# Mutating an antibody Fv against an ASCH domain-containing protein

An arginine projects from a helix of the target, an ASCH domain-containing protein from Alphaproteobacteria, beside a hydrophobic patch and an acidic loop. The structures here are computed rather than measured, so every effect on binding is a prediction.

Target: MDGSGNDWRSLESFAFGDSPDMADRLLGFVLSGAKTATCWSVRDGQQTEIGKRMVVNDGAGQPRAVIETVSLEQLRFNEVGWTFALAEGEGDECLEDWREGHRAYFTRNGGFAPDMMLWCERFRLVETLDAKTLGEGARR

Starting Fv: VH: QITLKESGPTLVKPTQTLTLTCTVSGFSSKTNEFHWIRQPPGKALEWLGVIYPLGNTYYNAAFMSRLTITKDNSKNQVVLTMNNMDPVDTATYYCARFALLILSFKYWGQGTLVTVSS VL: DIQMTQSPSSLSASVGDRVTITCKASQDIGIRLAWYQQKPGKAPKLLIYDATTRFTGVPDRFSGSGYGTDFTFTISSLQPEDIATYFCQQSYSSVWTFGQGTKLEIK

Modelled complex:
Amino acid sequence: MDGSGNDWRSLESFAFGDSPDMADRLLGFVLSGAKTATCWSVRDGQQTEIGKRMVVNDGAGQPRAVIETVSLEQLRFNEVGWTFALAEGEGDECLEDWREGHRAYFTRNGGFAPDMMLWCERFRLVETLDAKTLGEGARR
Amino acid sequence: QITLKESGPTLVKPTQTLTLTCTVSGFSSKTNEFHWIRQPPGKALEWLGVIYPLGNTYYNAAFMSRLTITKDNSKNQVVLTMNNMDPVDTATYYCARFALLILSFKYWGQGTLVTVSS
Amino acid sequence: DIQMTQSPSSLSASVGDRVTITCKASQDIGIRLAWYQQKPGKAPKLLIYDATTRFTGVPDRFSGSGYGTDFTFTISSLQPEDIATYFCQQSYSSVWTFGQGTKLEIK
């Protein structure tokens, strides 16, 4: 094995969002440093734990980043505050923007309730893996 | 209070270059993606392109040879440049903000009509 | 590019009527469809996203349905202020594309 002891290839991987286009865009926010938090429904189970490292794939399934979980808590959807919403770094200008977007997301991904339980994760970017321009924009 | 406002010339001669500026207030051009969309009189909206927070762009292939979108985060401005204008490019031009998780254009400027004629 | 075909292109109805507009996608787009209202000289206004979900503040007389390639927009009881052009947008993938619109008028 040519591992230099830095073996991200053995890490569990995932992509953000529910489409290739969304995965590219959300990864871009992580790579810029704007996105340092994420959430998902407790129905989908605990996907991480503090100190766990994971690979973030782009929309084409290519590994682009390694993140490490730094905090993890459960909150009800209606208990999520602006500090967490801002850390998600997804371009929301106020808490209501965050709530509308996530209501839409959960509605199309298993159902939404205002009091649904969420896993709320904070993470840090550990390493970029050959970062690329996101999306197909720059034929130039 | 979130606003987008397009500004620039309303009359352009064929072959000239169009430059339109979208001035954004109530939120940051640094952290959002912004789109340009046009509507020829009586016709469907046509998506032109987007500039992402990192400054990378993606253009509709039909326009990409003459289209450039740039931004100046210090002025909260997004700029459309379109070369070699033709009468068929007569349209109302909008800047708009795409809301990623609802996959829709939530905020639109008022639009500016650009007429291309001799 | 995904083509969006609306019908009818124009429609005349009376206050209180049920109005139905359809939109057909050139490929399966799941639920990824939005509906907009555009009044003359104004920017479009989002009414419905994800095929069926009303945007905040949109009256419940506006509804959407459909999945895959065939989508329907309905106004359950037409009001005078609903006079506008209505159009769909596929939200499945960029390049984002729009229907040609349906112009709605009062008889």
């Amino acid at each position: 094995m040519d591992g230099s002891g830095n073996d991200w290839r053995s890490l569990e991987s995932f992509a953000f969002g529910d489409s290739p286009d969304m995965a590219d865009r959300l990864l871009g926010f992580v790579l810029s440093g704007a996105k340092t938090a994420t959430c998902w429904s407790v129905r989908d189970g605990q996907q991480t734990e503090i100190g766990k490292r994971m690979v973030v794939n782009d929309g084409a399934g290519q590994p682009r980043a390694v993140i490490e979980t730094v905090s993890l808590e459960q909150l009800r959807f209606n208990e999520v505050g602006w500090t967490f919403a801002l850390a998600e770094g997804e371009g929301d200008e106020c808490l209501e923007d965050w709530r509308e977007g996530h209501r839409a997301y959960f509605t199309r991904n298993g159902g939404f309730a205002p009091d649904m339980m969420l896993w709320c994760e904070r993470f840090r970017l550990v390493e970029t893996l050959d970062a690329k321009t996101l999306g197909e924009g720059a034929r130039r | 209070q979130i606003t987008l406002k397009e500004s620039g010339p309303t009359l352009v001669k064929p072959t000239q270059t169009l430059t339109l500026t979208c001035t954004v207030s109530g939120f940051s051009s640094k952290t959002n993606e912004f789109h340009w969309i046009r509507q020829p009189p009586g016709k469907a909206l046509e998506w032109l392109g987007v500039i992402y927070p990192l400054g990378n762009t993606y253009y509709n292939a039909a326009f990409m040879s003459r289209l450039t979108i740039t931004k100046d985060n210090s002025k909260n401005q997004v700029v459309l440049t379109m070369n070699n204008m033709d009468p068929v490019d007569t349209a109302t031009y909008y800047c708009a903000r795409f809301a990623l998780l609802i996959l829709s254009f939530k905020y639109w400027g008022q639009g500016t009509l650009v007429t291309v004629s001799s | 590019d995904i083509q969006m075909t609306q019908s009818p292109s124009s429609l005349s109805a009376s206050v209180g009527d049920r109005v139905t507009i359809t939109c057909k996608a050139s490929q399966d787009i799941g639920i990824r469809l939005a509906w907009y209202q555009q009044k003359p000289g104004k920017a479009p206004k989002l009414l419905i996203y994800d095929a069926t979900t009303r945007f905040t503040g949109v009256p419940d007389r506006f509804s959407g349905s459909g999945y895959g390639t065939d989508f329907t927009f309905t106004i359950s009881s037409l009001q005078p202020e609903d006079i506008a052009t209505y159009f769909c947008q596929q939200s499945y993938s960029s390049v984002w594309t729009f229907g040609q619109g349906t112009k709605l008028e009062i008889k």

Binder residues are marked HC (heavy chain) or LC (light chain), and unmarked residues belong to the target. Numbering is sequential along each chain. The incumbent is the best design so far, initially the starting Fv.

## 1. HC F27K and HC L101E

HC Phe27 (CDR-H1) rests against Glu93. HC Leu101 (CDR-H3) nestles among Met22, Gly101 and His102, its backbone hydrogen-bonded to Arg108. Computed against the incumbent, the pair is strongly negative for binding. No reliable pose emerges, but burying a carboxylate near acidic residues is plausibly costly.

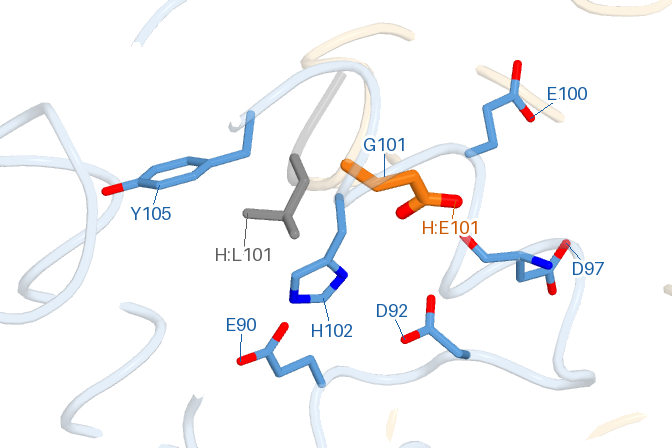
HC L101E is overlaid on the earlier pose near Gly101 and His102, with the old side chain gray, the new orange and target residues blue. Each close-up shows one of several predicted models, with close polar atoms joined by dashes; the discussion ignores those that don't recur across predictions.

## 2. HC Y58D

HC Tyr58 (CDR-H2) lies against Glu136, near the target's C-terminus. Taken alone, the modeled variant may well bind as tightly as the incumbent, which stays. The aspartate finds no lasting partner, suggesting that the ring contributes little.

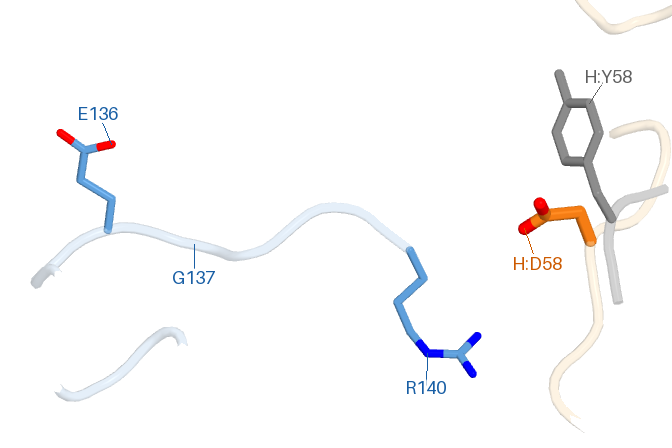
HC Y58D is shown with Glu136, Gly137 and Arg140.

## 3. HC L54N, HC Y58N and HC L101Q

In CDR-H2, HC Leu54 touches Ser32 and HC Tyr58 touches Glu136, while HC Leu101 occupies its niche beside Met22. This form is predicted to grip the target less tightly. Its placement is uncertain, though three polar amides may replace hydrophobic packing poorly.

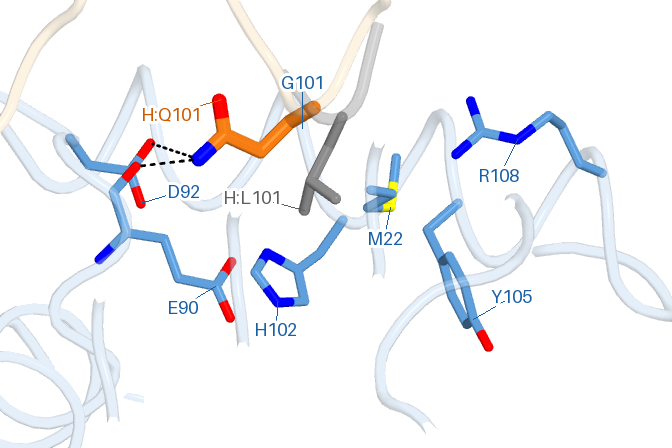
HC L101Q is shown with Met22, Gly101 and His102.

## 4. HC R97G

HC Arg97 (CDR-H3) hydrogen-bonds to the backbone of Gly91 in the acidic loop. The computed result is weaker binding. The complex cannot be modeled dependably, but glycine lacks the donor side chain and may also loosen CDR-H3.

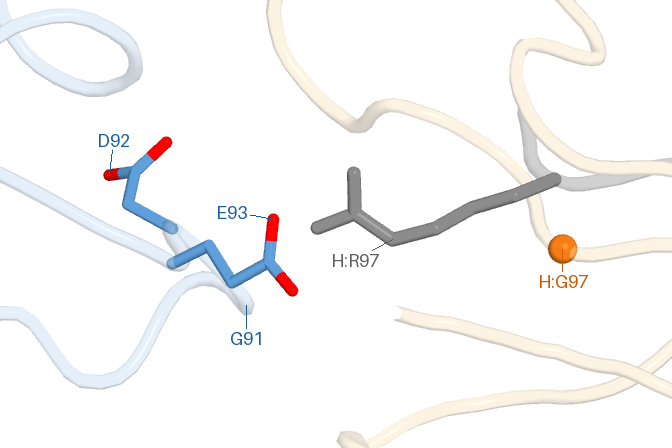
HC R97G is shown with Gly91, Asp92 and Glu93.

## 5. HC S28R, HC Y59V and HC L101R

HC Ser28 (CDR-H1) has no stable partner, HC Tyr59 (CDR-H2) leans on and hydrogen-bonds to Arg140, and HC Leu101 contacts Met22, Gly101 and His102. Taken together, the mutations appear to disfavor predicted binding. No clear pose assigns blame, although a niche suited to leucine may reject either charge.

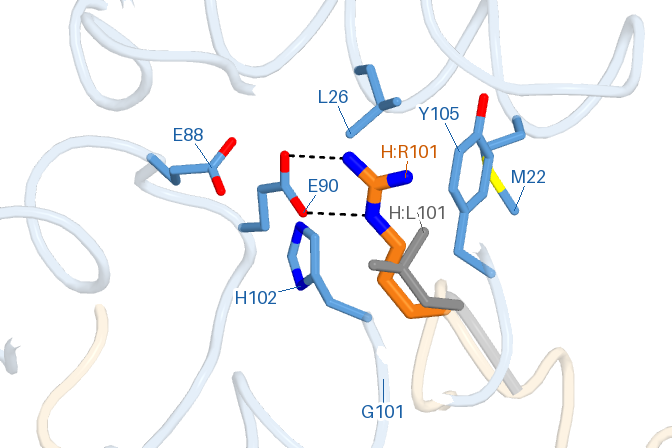
HC L101R is shown with Met22, Leu26 and His102.

## 6. HC F27R and HC L101E

HC Phe27 adjoins Glu93, and HC Leu101 sits between Met22 and His102. Relative to the incumbent, the computed effect on binding is strongly negative. The geometry is unresolved; any attraction between the arginine and Glu93 seemingly cannot offset replacing two hydrophobic side chains.

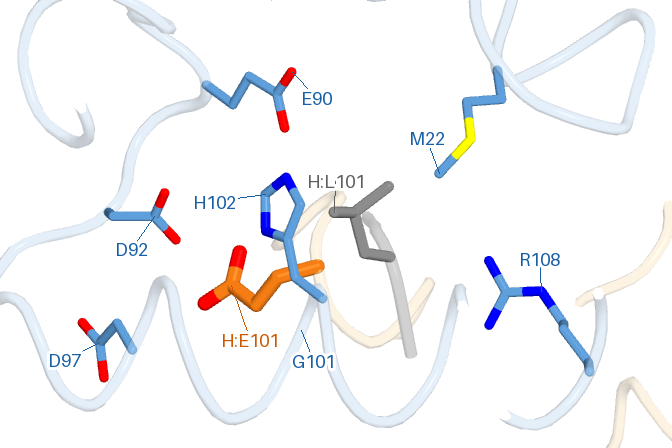
HC L101E is shown with Met22, Asp92 and His102.

## 7. HC N32R and HC L100V

HC Asn32 (CDR-H1) only grazes Gly91 and Glu93, while HC Leu100 (CDR-H3) covers Met22, Arg25 and Leu26. The modeled variant may well bind far more tightly, and it becomes the incumbent.

HC Arg32 lies along Gly91 and forms a salt bridge with Glu93, while the shorter HC Val100 retains Arg25 and Leu26. HC Tyr107 also gains packing against Glu93, and LC Trp96 against Asp21. A long cation reaching the acidic loop is a likely benefit, though neither mutation is tested separately.

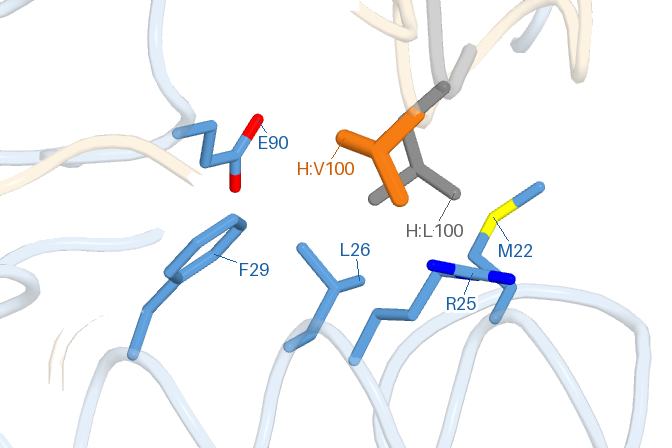
HC L100V is shown with Met22, Arg25, Leu26 and Phe29.

## 8. HC R97N

HC Arg97 now pairs with Glu93 as well as bonding to Gly91. The asparagine form is predicted to grip less tightly. It holds neither partner, probably being too short and uncharged, and a new hydrogen bond from HC Arg32 to Gly91 apparently does not compensate.

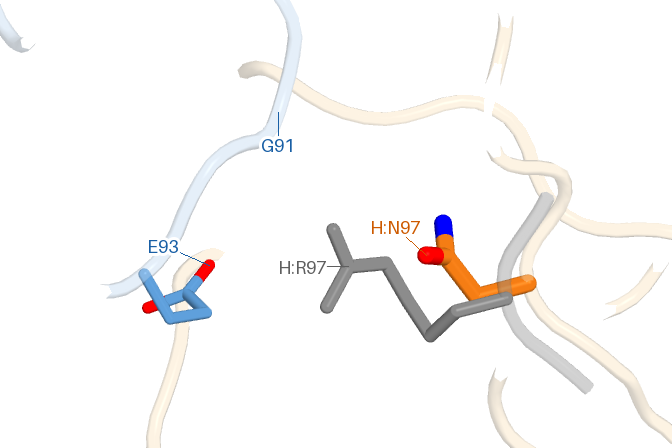
HC R97N is shown with Gly91 and Glu93.

## 9. HC T31N

HC Thr31 (CDR-H1) rests on Ala34. Computed binding is tighter, and the mutation is carried forward. Asparagine keeps that contact and adds a hydrogen bond to Ser32, probably because its amide reaches farther than threonine's hydroxyl. Contacts with Gly137, Ala138 and Arg140 are lost, again suggesting that the target's tail matters little.

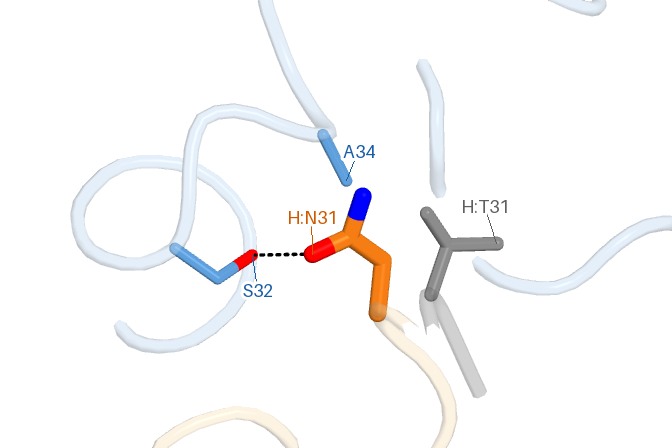
HC T31N is shown with Ser32 and Ala34.

## 10. LC R32K and LC S94Y

LC Arg32 (CDR-L1), although near Arg108, forms a salt bridge with Asp18 and bonds to its backbone. LC Ser94 (CDR-L3) hydrogen-bonds to Asp21. Taken as a pair, the mutations appear to disfavor modeled binding. The lysine disengages, and the tyrosine bonds to Arg25 instead. Releasing both aspartates may outweigh that gain.

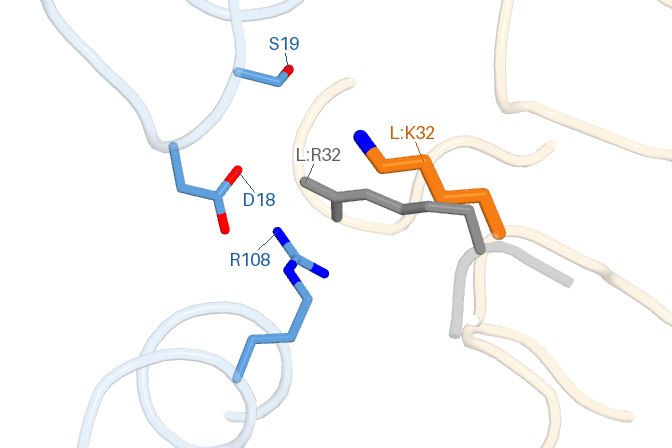
LC R32K is shown with Asp18, Ser19 and Arg108.

## 11. HC R97T and LC Y49R

HC Arg97 holds Gly91 and Glu93, while framework LC Tyr49 hydrogen-bonds to Glu100 and lies across it and Ala104. Computed against the incumbent, the outcome is strongly negative for binding.

The threonine loses the acidic loop, and the arginine keeps Ala104 but approaches the like-charged Arg103. The pose shifts, separating HC Arg32 from Glu93 and HC Val100 from Arg25 and Leu26. Lost anchoring and repulsion may both contribute.

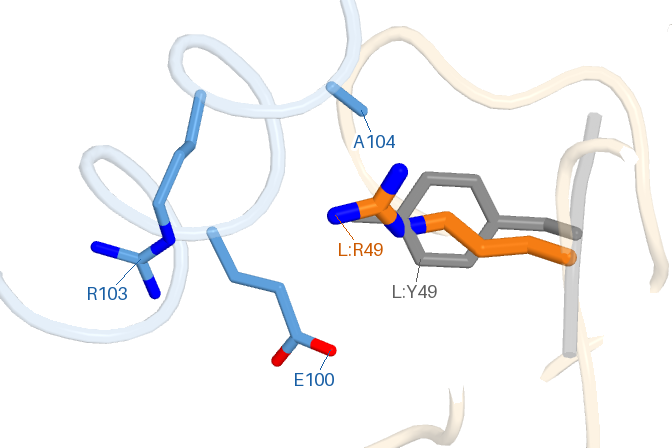
LC Y49R is shown with Glu100, Arg103 and Ala104.

## 12. HC L103K

HC Leu103 (CDR-H3) presses against Met22. Taken alone, the modeled variant may well bind far less tightly than the incumbent. The lysine pairs with Asp18 but lies near Arg108, while LC Arg32 loses Asp18 and HC Val100 loses Leu26. In this setting, it seems to displace an existing salt bridge while sacrificing packing.

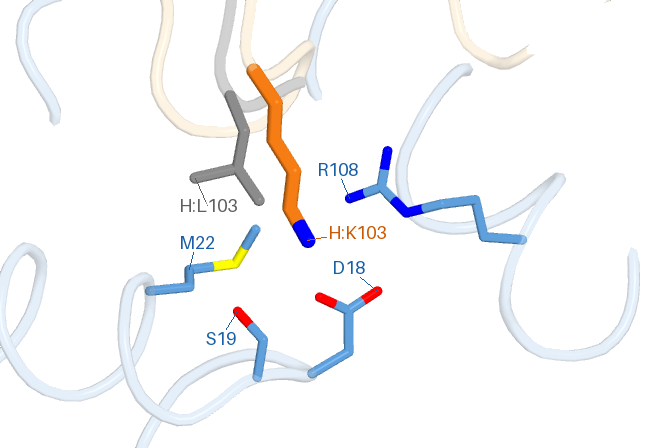
HC L103K is shown with Asp18, Met22 and Arg108.

## 13. HC A99I, HC L103K and LC S94T

HC Ala99 (CDR-H3) makes no persistent contact, HC Leu103 meets Met22, and LC Ser94 bonds to Asp21. This form is predicted to grip far less tightly. The lysine now pairs with Asp21, but the isoleucine merely brushes Asp92, Asp97 and Gly101, and the threonine only skims Arg25. HC Val100 again loses Leu26, perhaps because added bulk unseats CDR-H3.

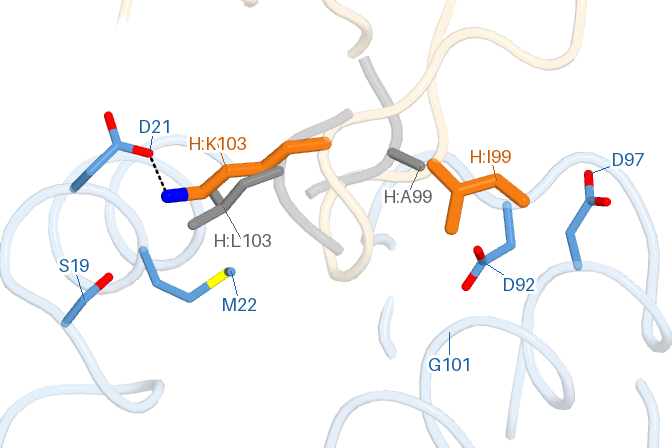
HC L103K and HC A99I are shown with Asp21, Met22, Asp92 and Asp97.

## 14. HC P53V, HC F98D and HC L103K

HC Pro53 (CDR-H2) touches Phe29, HC Phe98 (CDR-H3) lies against Arg25, and HC Leu103 meets Met22. Computed binding is tighter, and all three mutations enter the incumbent.

The valine keeps Phe29, while the aspartate forms a salt bridge with Arg25 and the lysine with Asp21. These charges plausibly complement opposite charges one helical turn apart. The same lysine bridge occurs in design 13, so its value probably depends on the accompanying mutations.

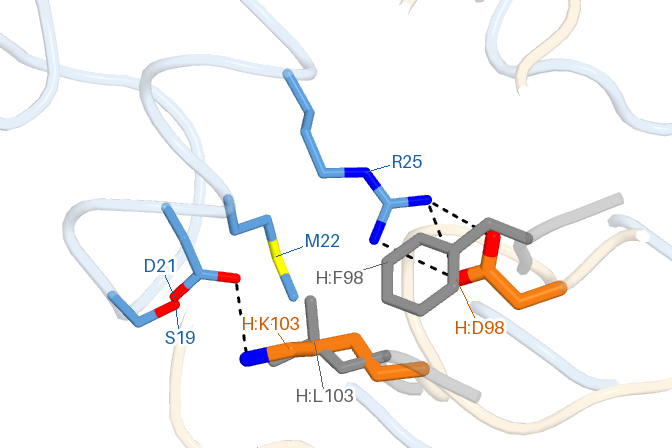
HC L103K and HC F98D are shown with Asp21, Met22 and Arg25.

## 15. LC G30N and LC W96Y

LC Gly30 (CDR-L1) has no regular target contact, and LC Trp96 (CDR-L3) scarcely reaches Arg25. Together, the mutations appear neutral for predicted binding and are not kept. The asparagine remains unengaged, and the tyrosine hydrogen-bonds to Arg25. That gain may be offset by LC Arg32 losing its bridge to Asp18.

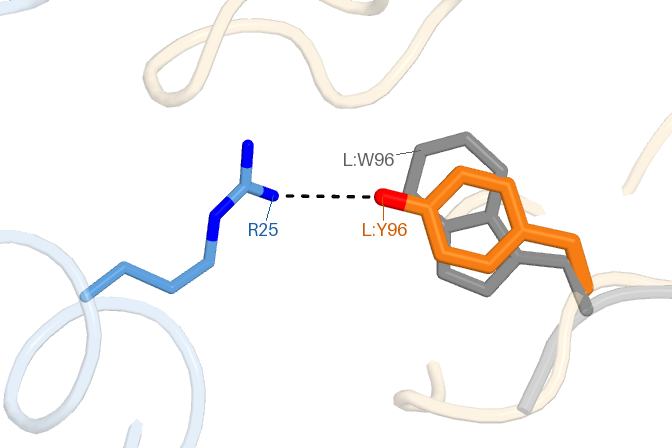
LC W96Y is shown with Arg25.

## What the target asks of a binder

Design 14 is the best overall and is predicted to bind far better than the start. It carries HC T31N, N32R, P53V, F98D, L100V and L103K.

Final Fv: VH: QITLKESGPTLVKPTQTLTLTCTVSGFSSKNREFHWIRQPPGKALEWLGVIYVLGNTYYNAAFMSRLTITKDNSKNQVVLTMNNMDPVDTATYYCARDAVLIKSFKYWGQGTLVTVSS VL: DIQMTQSPSSLSASVGDRVTITCKASQDIGIRLAWYQQKPGKAPKLLIYDATTRFTGVPDRFSGSGYGTDFTFTISSLQPEDIATYFCQQSYSSVWTFGQGTKLEIK

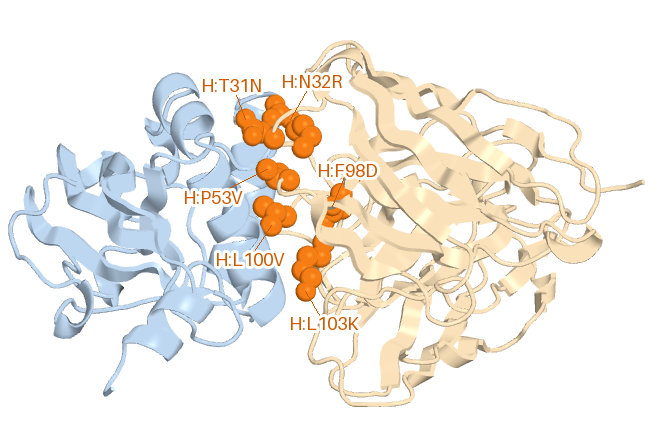
The final complex shows the target in pale blue, the binder in pale orange and the mutated side chains as orange spheres.

The predictions favor a hydrophobic center, with HC Val100 on Arg25, Leu26 and Phe29, and HC Leu101 among Met22, Gly101, His102 and Tyr105. Around it they favor complementary charges: long, basic HC Arg32 and HC Arg97 at Gly91 and Glu93, and acidic HC Glu33 and HC Asp98 at Arg25. HC Lys103 pairs with Asp21 but is favored only alongside HC Val53 and HC Asp98. At the rim, the preferred design keeps hydrogen bonds from HC Asn31 to Ser32 and from LC Tyr49 to Glu100, and the bridge from LC Arg32 to Asp18.

The predictions argue against shortening HC Arg97 or introducing HC Lys103 alone. Less certainly, because the mutations come in groups, they disfavor polar or charged replacements for HC Leu101, bulk at HC Ala99 and a cation beside Arg103. Contacts with the target's C-terminal tail appear dispensable.